The target is a dinitrogenase iron-molybdenum cofactor biosynthesis domain-containing protein from Methanobacteriales.

Target sequence: MKIAVASTDGKVIDLHFGDANRFLIFELEDGEGKFQEMREKTSIPLNNHQERWVASIDLINDCKAVLCNKIGDEPTIELRKLGIKPIQLDCDVKDAIEECSKHLLN

Starting nanobody, numbered sequentially along the chain: EVQLVESGGGLVQPGRSLTLSCAASGFTIGDYYVGWYRQAPGKQRELVAAIIYDFTSYADSVKGRFTISRDNAKNSIYLQMNSLRPEDTALYYCAALDLRENLRYWGQGTQVTVSS

Folding the sequences together gives this model.
Amino acid sequence: MKIAVASTDGKVIDLHFGDANRFLIFELEDGEGKFQEMREKTSIPLNNHQERWVASIDLINDCKAVLCNKIGDEPTIELRKLGIKPIQLDCDVKDAIEECSKHLLN
Amino acid sequence: EVQLVESGGGLVQPGRSLTLSCAASGFTIGDYYVGWYRQAPGKQRELVAAIIYDFTSYADSVKGRFTISRDNAKNSIYLQMNSLRPEDTALYYCAALDLRENLRYWGQGTQVTVSS
Repeated sequence: MKIAVASTDGKVIDLHFGDANRFLIFELEDGEGKFQEMREKTSIPLNNHQERWVASIDLINDCKAVLCNKIGDEPTIELRKLGIKPIQLDCDVKDAIEECSKHLLN
Repeated sequence: EVQLVESGGGLVQPGRSLTLSCAASGFTIGDYYVGWYRQAPGKQRELVAAIIYDFTSYADSVKGRFTISRDNAKNSIYLQMNSLRPEDTALYYCAALDLRENLRYWGQGTQVTVSS
């Protein structure tokens, strides 16, 4: 099970879903979360927020959840249609991953 | 001015170990996403190991044999390569991504050759 994390430097979940240029990908297995890769957008339209969150969705569409600091209504609806659970958090990445790995996302 | 300098490559026998070093200047390595990449002749460059904050990741082909580490005092990252195999033969590069300015820097590479 893969989850995506919107974090500038891997310390805190600090990015808006659509504004994140990169996502950290973790694999959850047997109560553990293991860092897999960093994924980045190849091009980001600065003046069109719909294109920004569409690019974010395209980047993480194989994940079961995305952890971010903030997310708008439209991307939330679209993620849920794709079976991707959006979770708003403002805590340490390590703590969020540990909590997700213990509970297996519903 | 930003520079990355790799060292530690060489010719070694299968089953032996090498340590690659990547010394950074012009920036603080601890604030960056840093990876070791390798490219064998006729193949595409592949990510071998990466580090961001306290998180590390490895390509499946090197898990359990290679270890990436960072020494903030020396402003350097390392790749410890154990149990080397002929298929590990490649030119090894370090690369650093400035996560705030979205700028990527590459070293010149250091050759690792694993042969009997």

All structures and outcomes here come from computation, and none has been measured in the lab.

## Mutant 1: I52K

In the nanobody's CDR2 loop, I52 rests against the target's D9 and F35. I52K is predicted to impair binding severely, and no reliable bound structure emerges. Although lysine could pair with D9, burying its charge beside F35 probably costs too much.

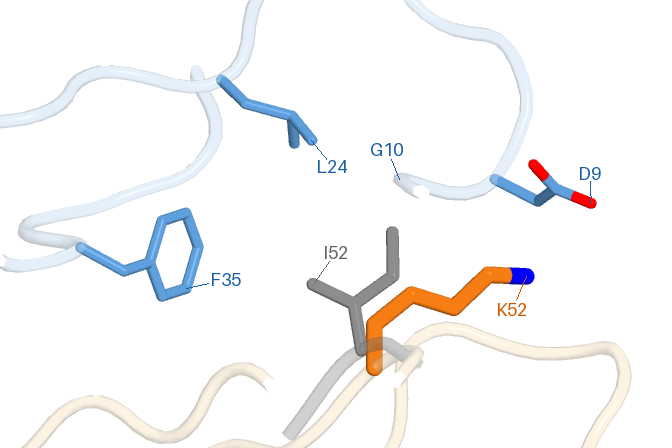
I52K overlaid on the parent's pose near target D9, L24 and F35, with the old side chain gray, the new one orange and target residues blue. Each close-up shows one of several predicted models, with close polar atoms joined by dashes; the description keeps to bonds found in a majority of the models.

## Mutant 2: D54E and F55V

D54E lengthens an acid that forms a salt bridge with target K94. F55V shrinks a ring nestled among target G10, F26, F35, V93 and K94. The calculation strongly disfavors the pair and cannot place the nanobody with confidence. Valine may be too small for this largely hydrophobic pocket, though the two effects are not separated.

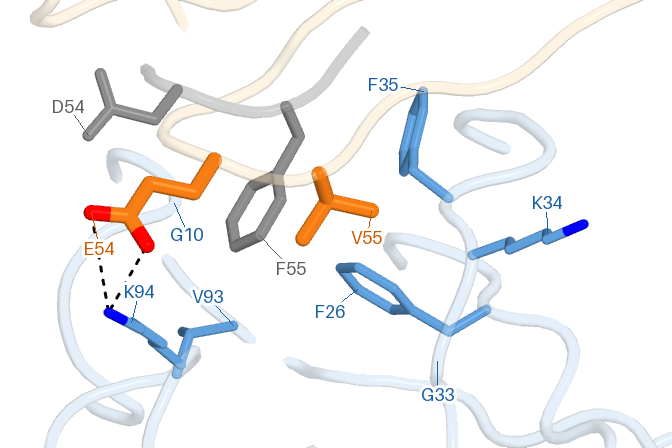
D54E and F55V beside target F26, F35, V93 and K94.

## Mutant 3: Y53A

Y53A removes a CDR2 ring that touches target G10, K11 and K94. It is expected to enhance affinity, and this mutant becomes the parent.

Alanine touches only G10, and nanobody D54 loses its salt bridge. Elsewhere, nanobody Y33, I52 and R100 gain contacts with target F35, G10 and T8, respectively. Shedding the bulky ring may let the loops settle more comfortably.

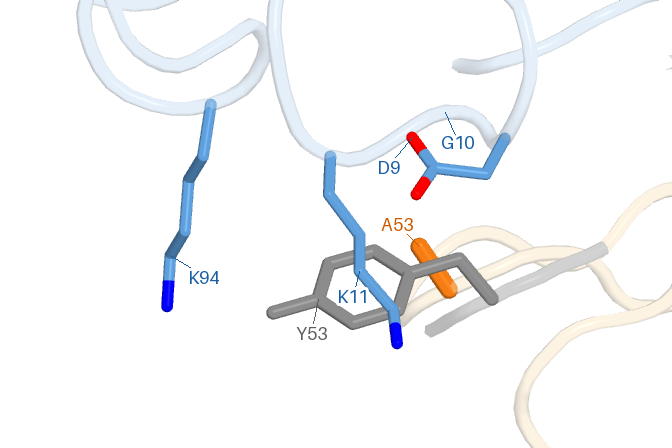
Y53A with target G10, K11 and K94.

## Mutant 4: Y32W and D54E

Y32W enlarges a CDR1 residue with no lasting target contact, while D54E extends an acid that now only grazes target K94. Together they are predicted to improve binding, and both carry forward.

E54 leans against K94, and nanobody R100 gains a salt bridge to target D14. W32 still makes no persistent contact. Glutamate's reach is a tempting explanation, but neither mutation can take the credit alone.

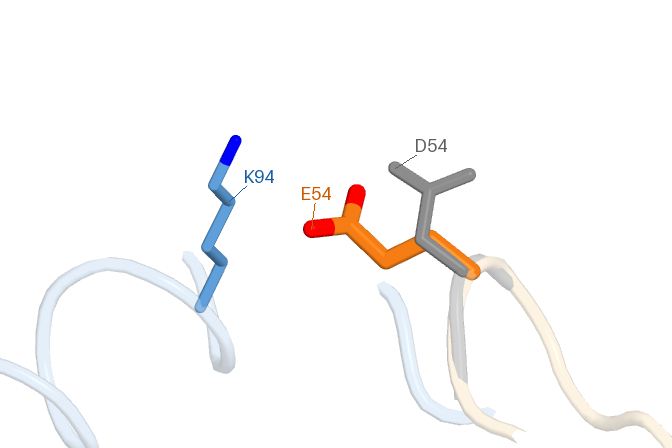
D54E next to target K94.

## Mutant 5: Y33E and F55M

Y33E puts an acid where a CDR1 ring lies on target M38. F55M replaces the ring held by target F26, F35, V93 and K94. Predicted binding weakens sharply, with no dependable pose. A charge probably suits M38 poorly, and flexible methionine may be a poor substitute for a flat ring.

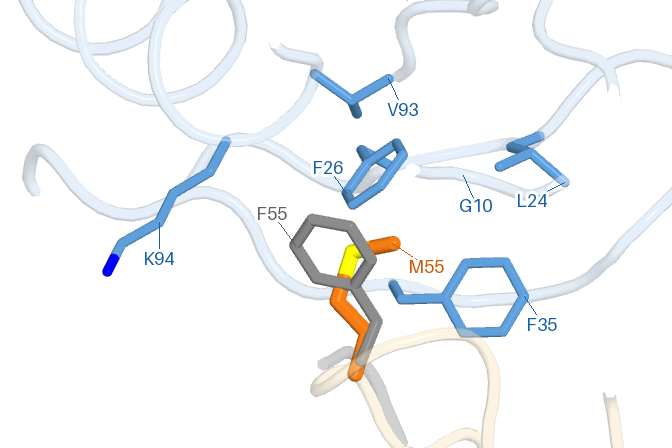
F55M overlaid on the parent's pose among target F26, F35, V93 and K94.

## Mutant 6: N102E and R104L

In CDR3, N102E changes a residue that brushes target R22. R104L removes an arginine that pairs with target E40 but sits near the like charge of R22. The combination is expected to reduce affinity greatly.

E102 gains a salt bridge to R22 and a hydrogen bond to target N21. However, L104 makes no stable contact, and nanobody R100 loses its bridges to target D9 and D14. The losses apparently outweigh the new charge pair.

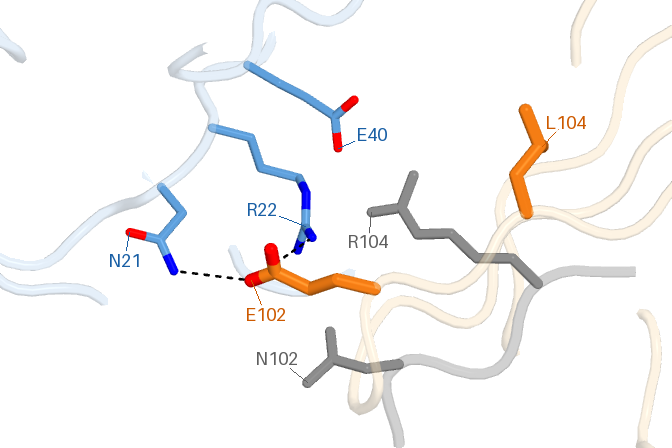
N102E and R104L with target N21, R22 and E40.

## Mutant 7: L99G and R100Y

L99G strips away a CDR3 side chain lying against target D9, R22 and M38. R100Y replaces an arginine that touches target T8 and pairs with D9 and D14. This mutant is disfavored by the calculation. Neither new residue holds on to the target, and glycine may also loosen the loop.

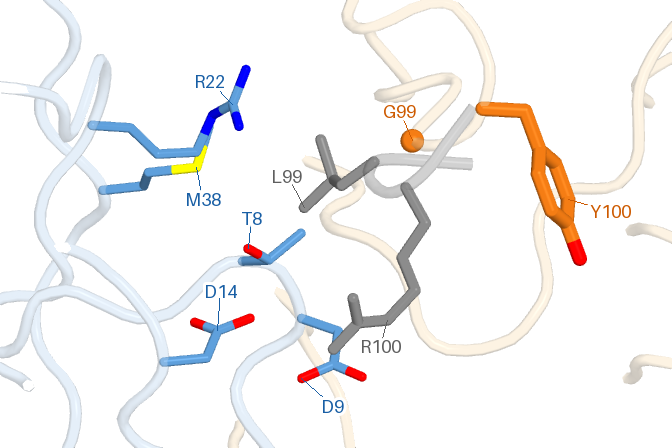
L99G and R100Y near target T8, D9, D14, R22 and M38.

## Mutant 8: E54Q

E54Q neutralizes the side chain resting on target K94 while preserving its size. The mutation is predicted to weaken binding. Glutamine still touches K94, which suggests that the attraction between opposite charges matters beyond contact alone.

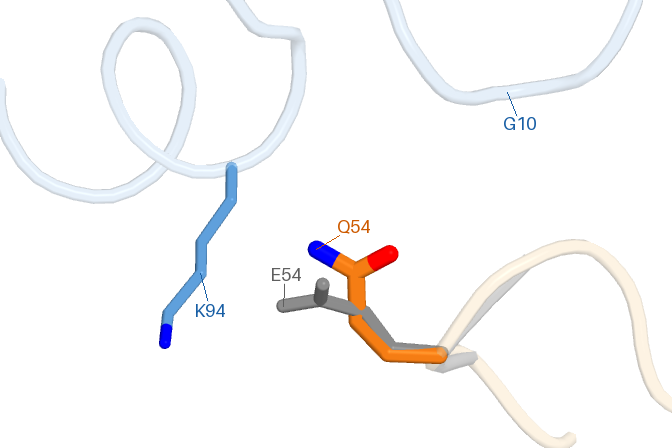
E54Q beside target G10 and K94.

## Mutant 9: F55L and R100K

F55L puts leucine in place of the ring touching target F26, F35, V93 and K94. R100K swaps the arginine bridging target D9 and D14 for another cation. A large drop in affinity is expected.

Leucine keeps F26 and F35 but misses V93 and K94, and K100 finds no steady partner. Both an underfilled pocket and the lost salt bridges could contribute.

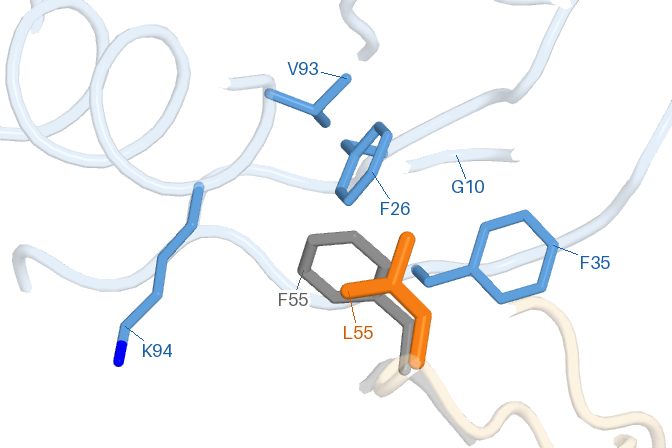
F55L among target F26, F35, V93 and K94.

## Mutant 10: I52K

In the current parent, I52 contacts target L24 as well as D9 and F35. Here I52K is heavily disfavored by the calculation, which yields no trustworthy complex. Seeing this in two backgrounds supports the idea that the site needs a nonpolar side chain.

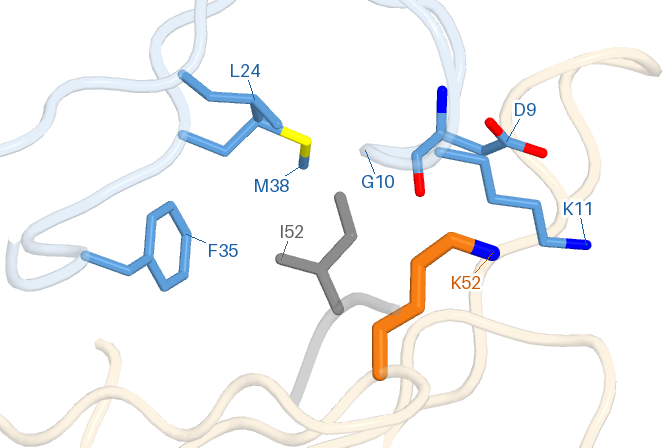
I52K overlaid on the parent's pose beside target D9, L24 and F35.

## Mutant 11: F55L and T56M

F55L, replacing the ring among target F26, F35, V93 and K94, now comes with T56M, at a residue that skims F35. The pair is predicted to impair binding substantially.

M56 adds little contact, and L55 again falls short of V93 and K94. As the mutation shared with mutant 9, F55L is the likelier cause.

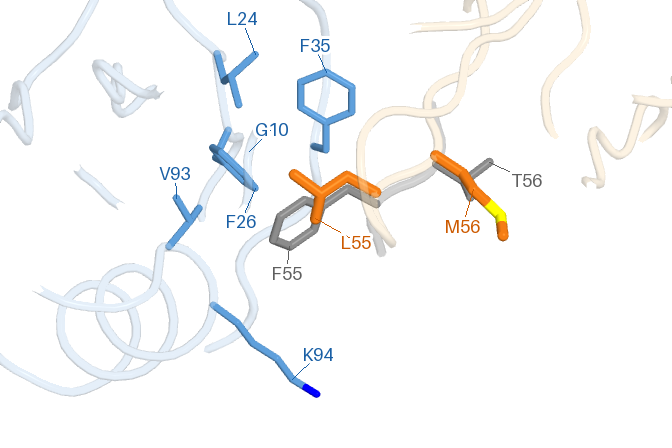
F55L and T56M with target F26, F35, V93 and K94.

## Mutant 12: R104W

R104W exchanges the arginine paired with target E40, close to target R22, for a neutral aromatic residue. It is predicted to strengthen binding and joins the parent.

Tryptophan lies against target M38 and E40 and donates a hydrogen bond to E40. Nanobody N102 and the L99 backbone gain hydrogen bonds to R22, although R100 loses its salt bridges. The likely benefit is more packing and less repulsion, while E40 keeps a polar partner.

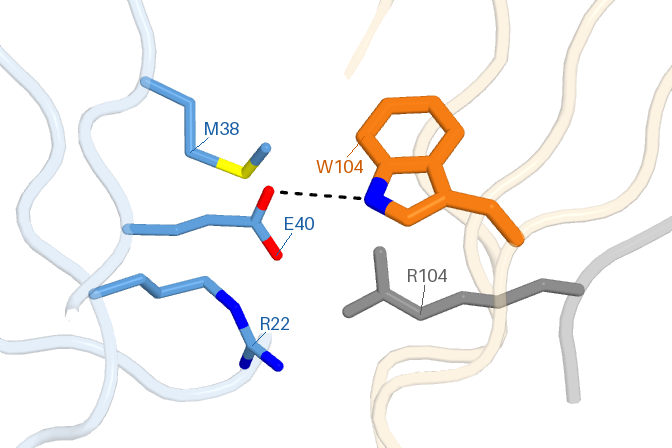
R104W beside target R22, M38 and E40.

## Mutant 13: F55Y and W104K

F55Y adds a hydroxyl to the ring among target F26, F35, V93 and K94, and W104K replaces the tryptophan on target M38 and E40. Expected affinity falls steeply.

Y55 hydrogen-bonds to the K94 backbone, but nanobody E54 loses the salt bridge it makes to K94 in the parent. K104 has no lasting contact. The cost may come from losing tryptophan's packing, disturbing K94, or both.

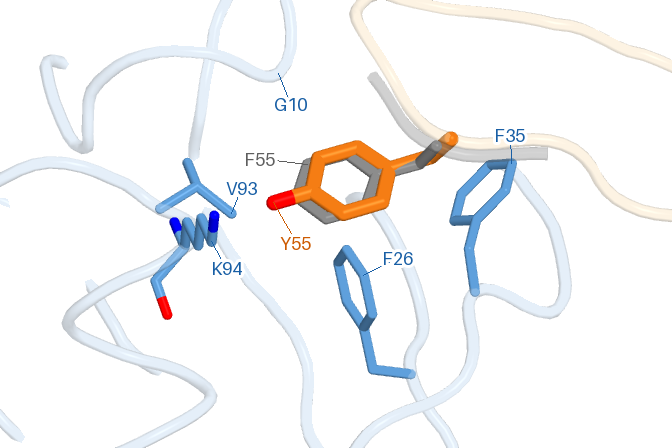
F55Y with target F26, F35, V93 and K94.

## Mutant 14: Y33F and L97Y

Y33F removes a hydroxyl in CDR1 and L97Y adds bulk in CDR3, both at residues touching target M38. The calculation disfavors this mutant by a wide margin.

Both keep M38, while F33 also reaches target F35 and Y97 reaches target E40. Nanobody W104 no longer packs against E40, which hints at crowding, but the contacts do not explain so large a penalty.

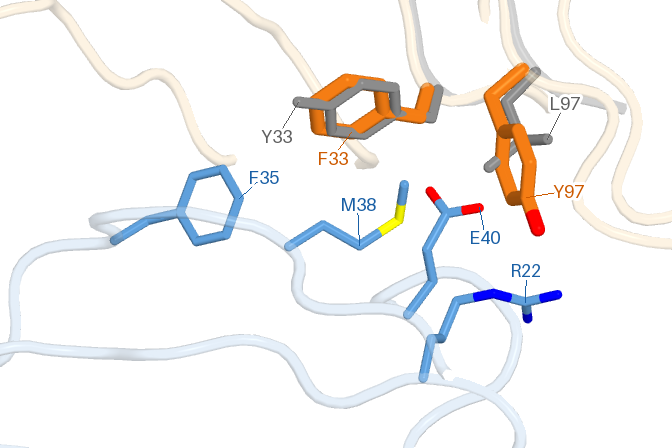
Y33F and L97Y near target F35, M38 and E40.

## Mutant 15: E54D and L99W

E54D shortens the acid paired with target K94. L99W enlarges a residue that touches target D9 and R22 and hydrogen-bonds to R22 through its backbone. These mutations are predicted to weaken binding.

D54 retains the salt bridge, whereas W99 lies against target T8 and D9 and gives up R22. The large ring may not fit where leucine sits.

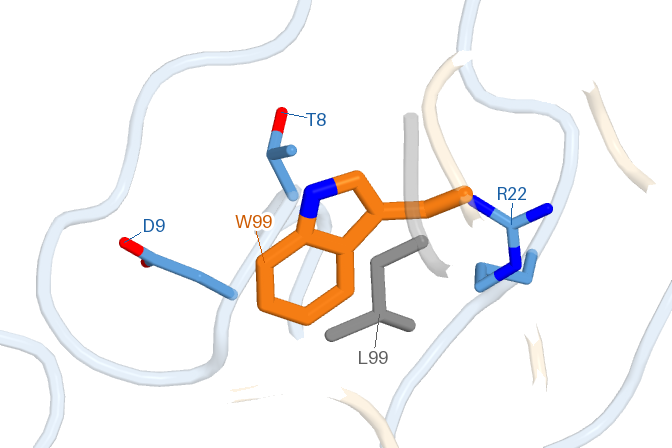
L99W with target T8, D9 and R22.

## Mutant 16: E54D

E54D alone shortens the glutamate that both packs and pairs with target K94. Predicted binding is essentially unchanged, so the parent keeps E54.

Aspartate preserves the salt bridge, suggesting that charge matters more than length. This points to L99W as the problem in mutant 15, and cautions against crediting D54E alone in mutant 4.

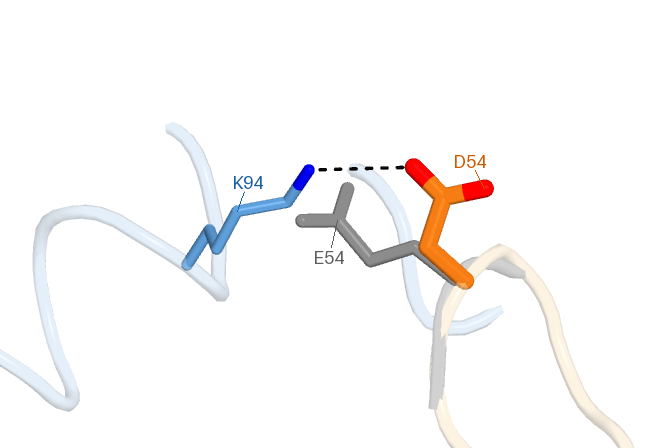
E54D next to target K94.

## What this target wants

The best design overall is mutant 12, carrying Y32W, Y53A, D54E and R104W. The calculation strongly favors it over the starting nanobody and models its interface with confidence.

Final sequence: EVQLVESGGGLVQPGRSLTLSCAASGFTIGDWYVGWYRQAPGKQRELVAAIIAEFTSYADSVKGRFTISRDNAKNSIYLQMNSLRPEDTALYYCAALDLRENLWYWGQGTQVTVSS

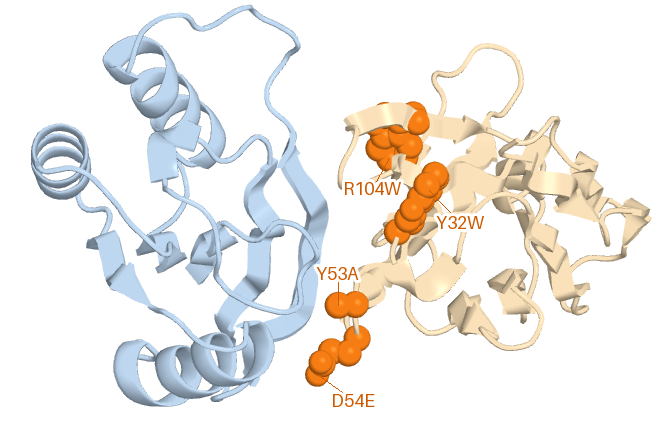
The final complex, with the target pale blue, the nanobody pale orange and side chains that differ from the start as orange spheres.

In CDR2, the predictions favor hydrophobic anchors: I52 against target L24 and F35, and F55 among target F26, F35, V93 and K94. Between them, they prefer a small residue at nanobody position 53 and either acid at 54 to face K94.

Around target M38, they favor keeping nanobody Y33 and L97 and placing tryptophan at 104, where it also hydrogen-bonds to target E40. Nanobody L99 and N102 hold target R22. The role of nanobody W32 remains unresolved.

The predictions argue most directly against lysine at 52 and losing the negative charge at 54. Every mutant that replaces F55 or L99, or puts leucine or lysine at 104, is also disfavored, although each carries a second mutation.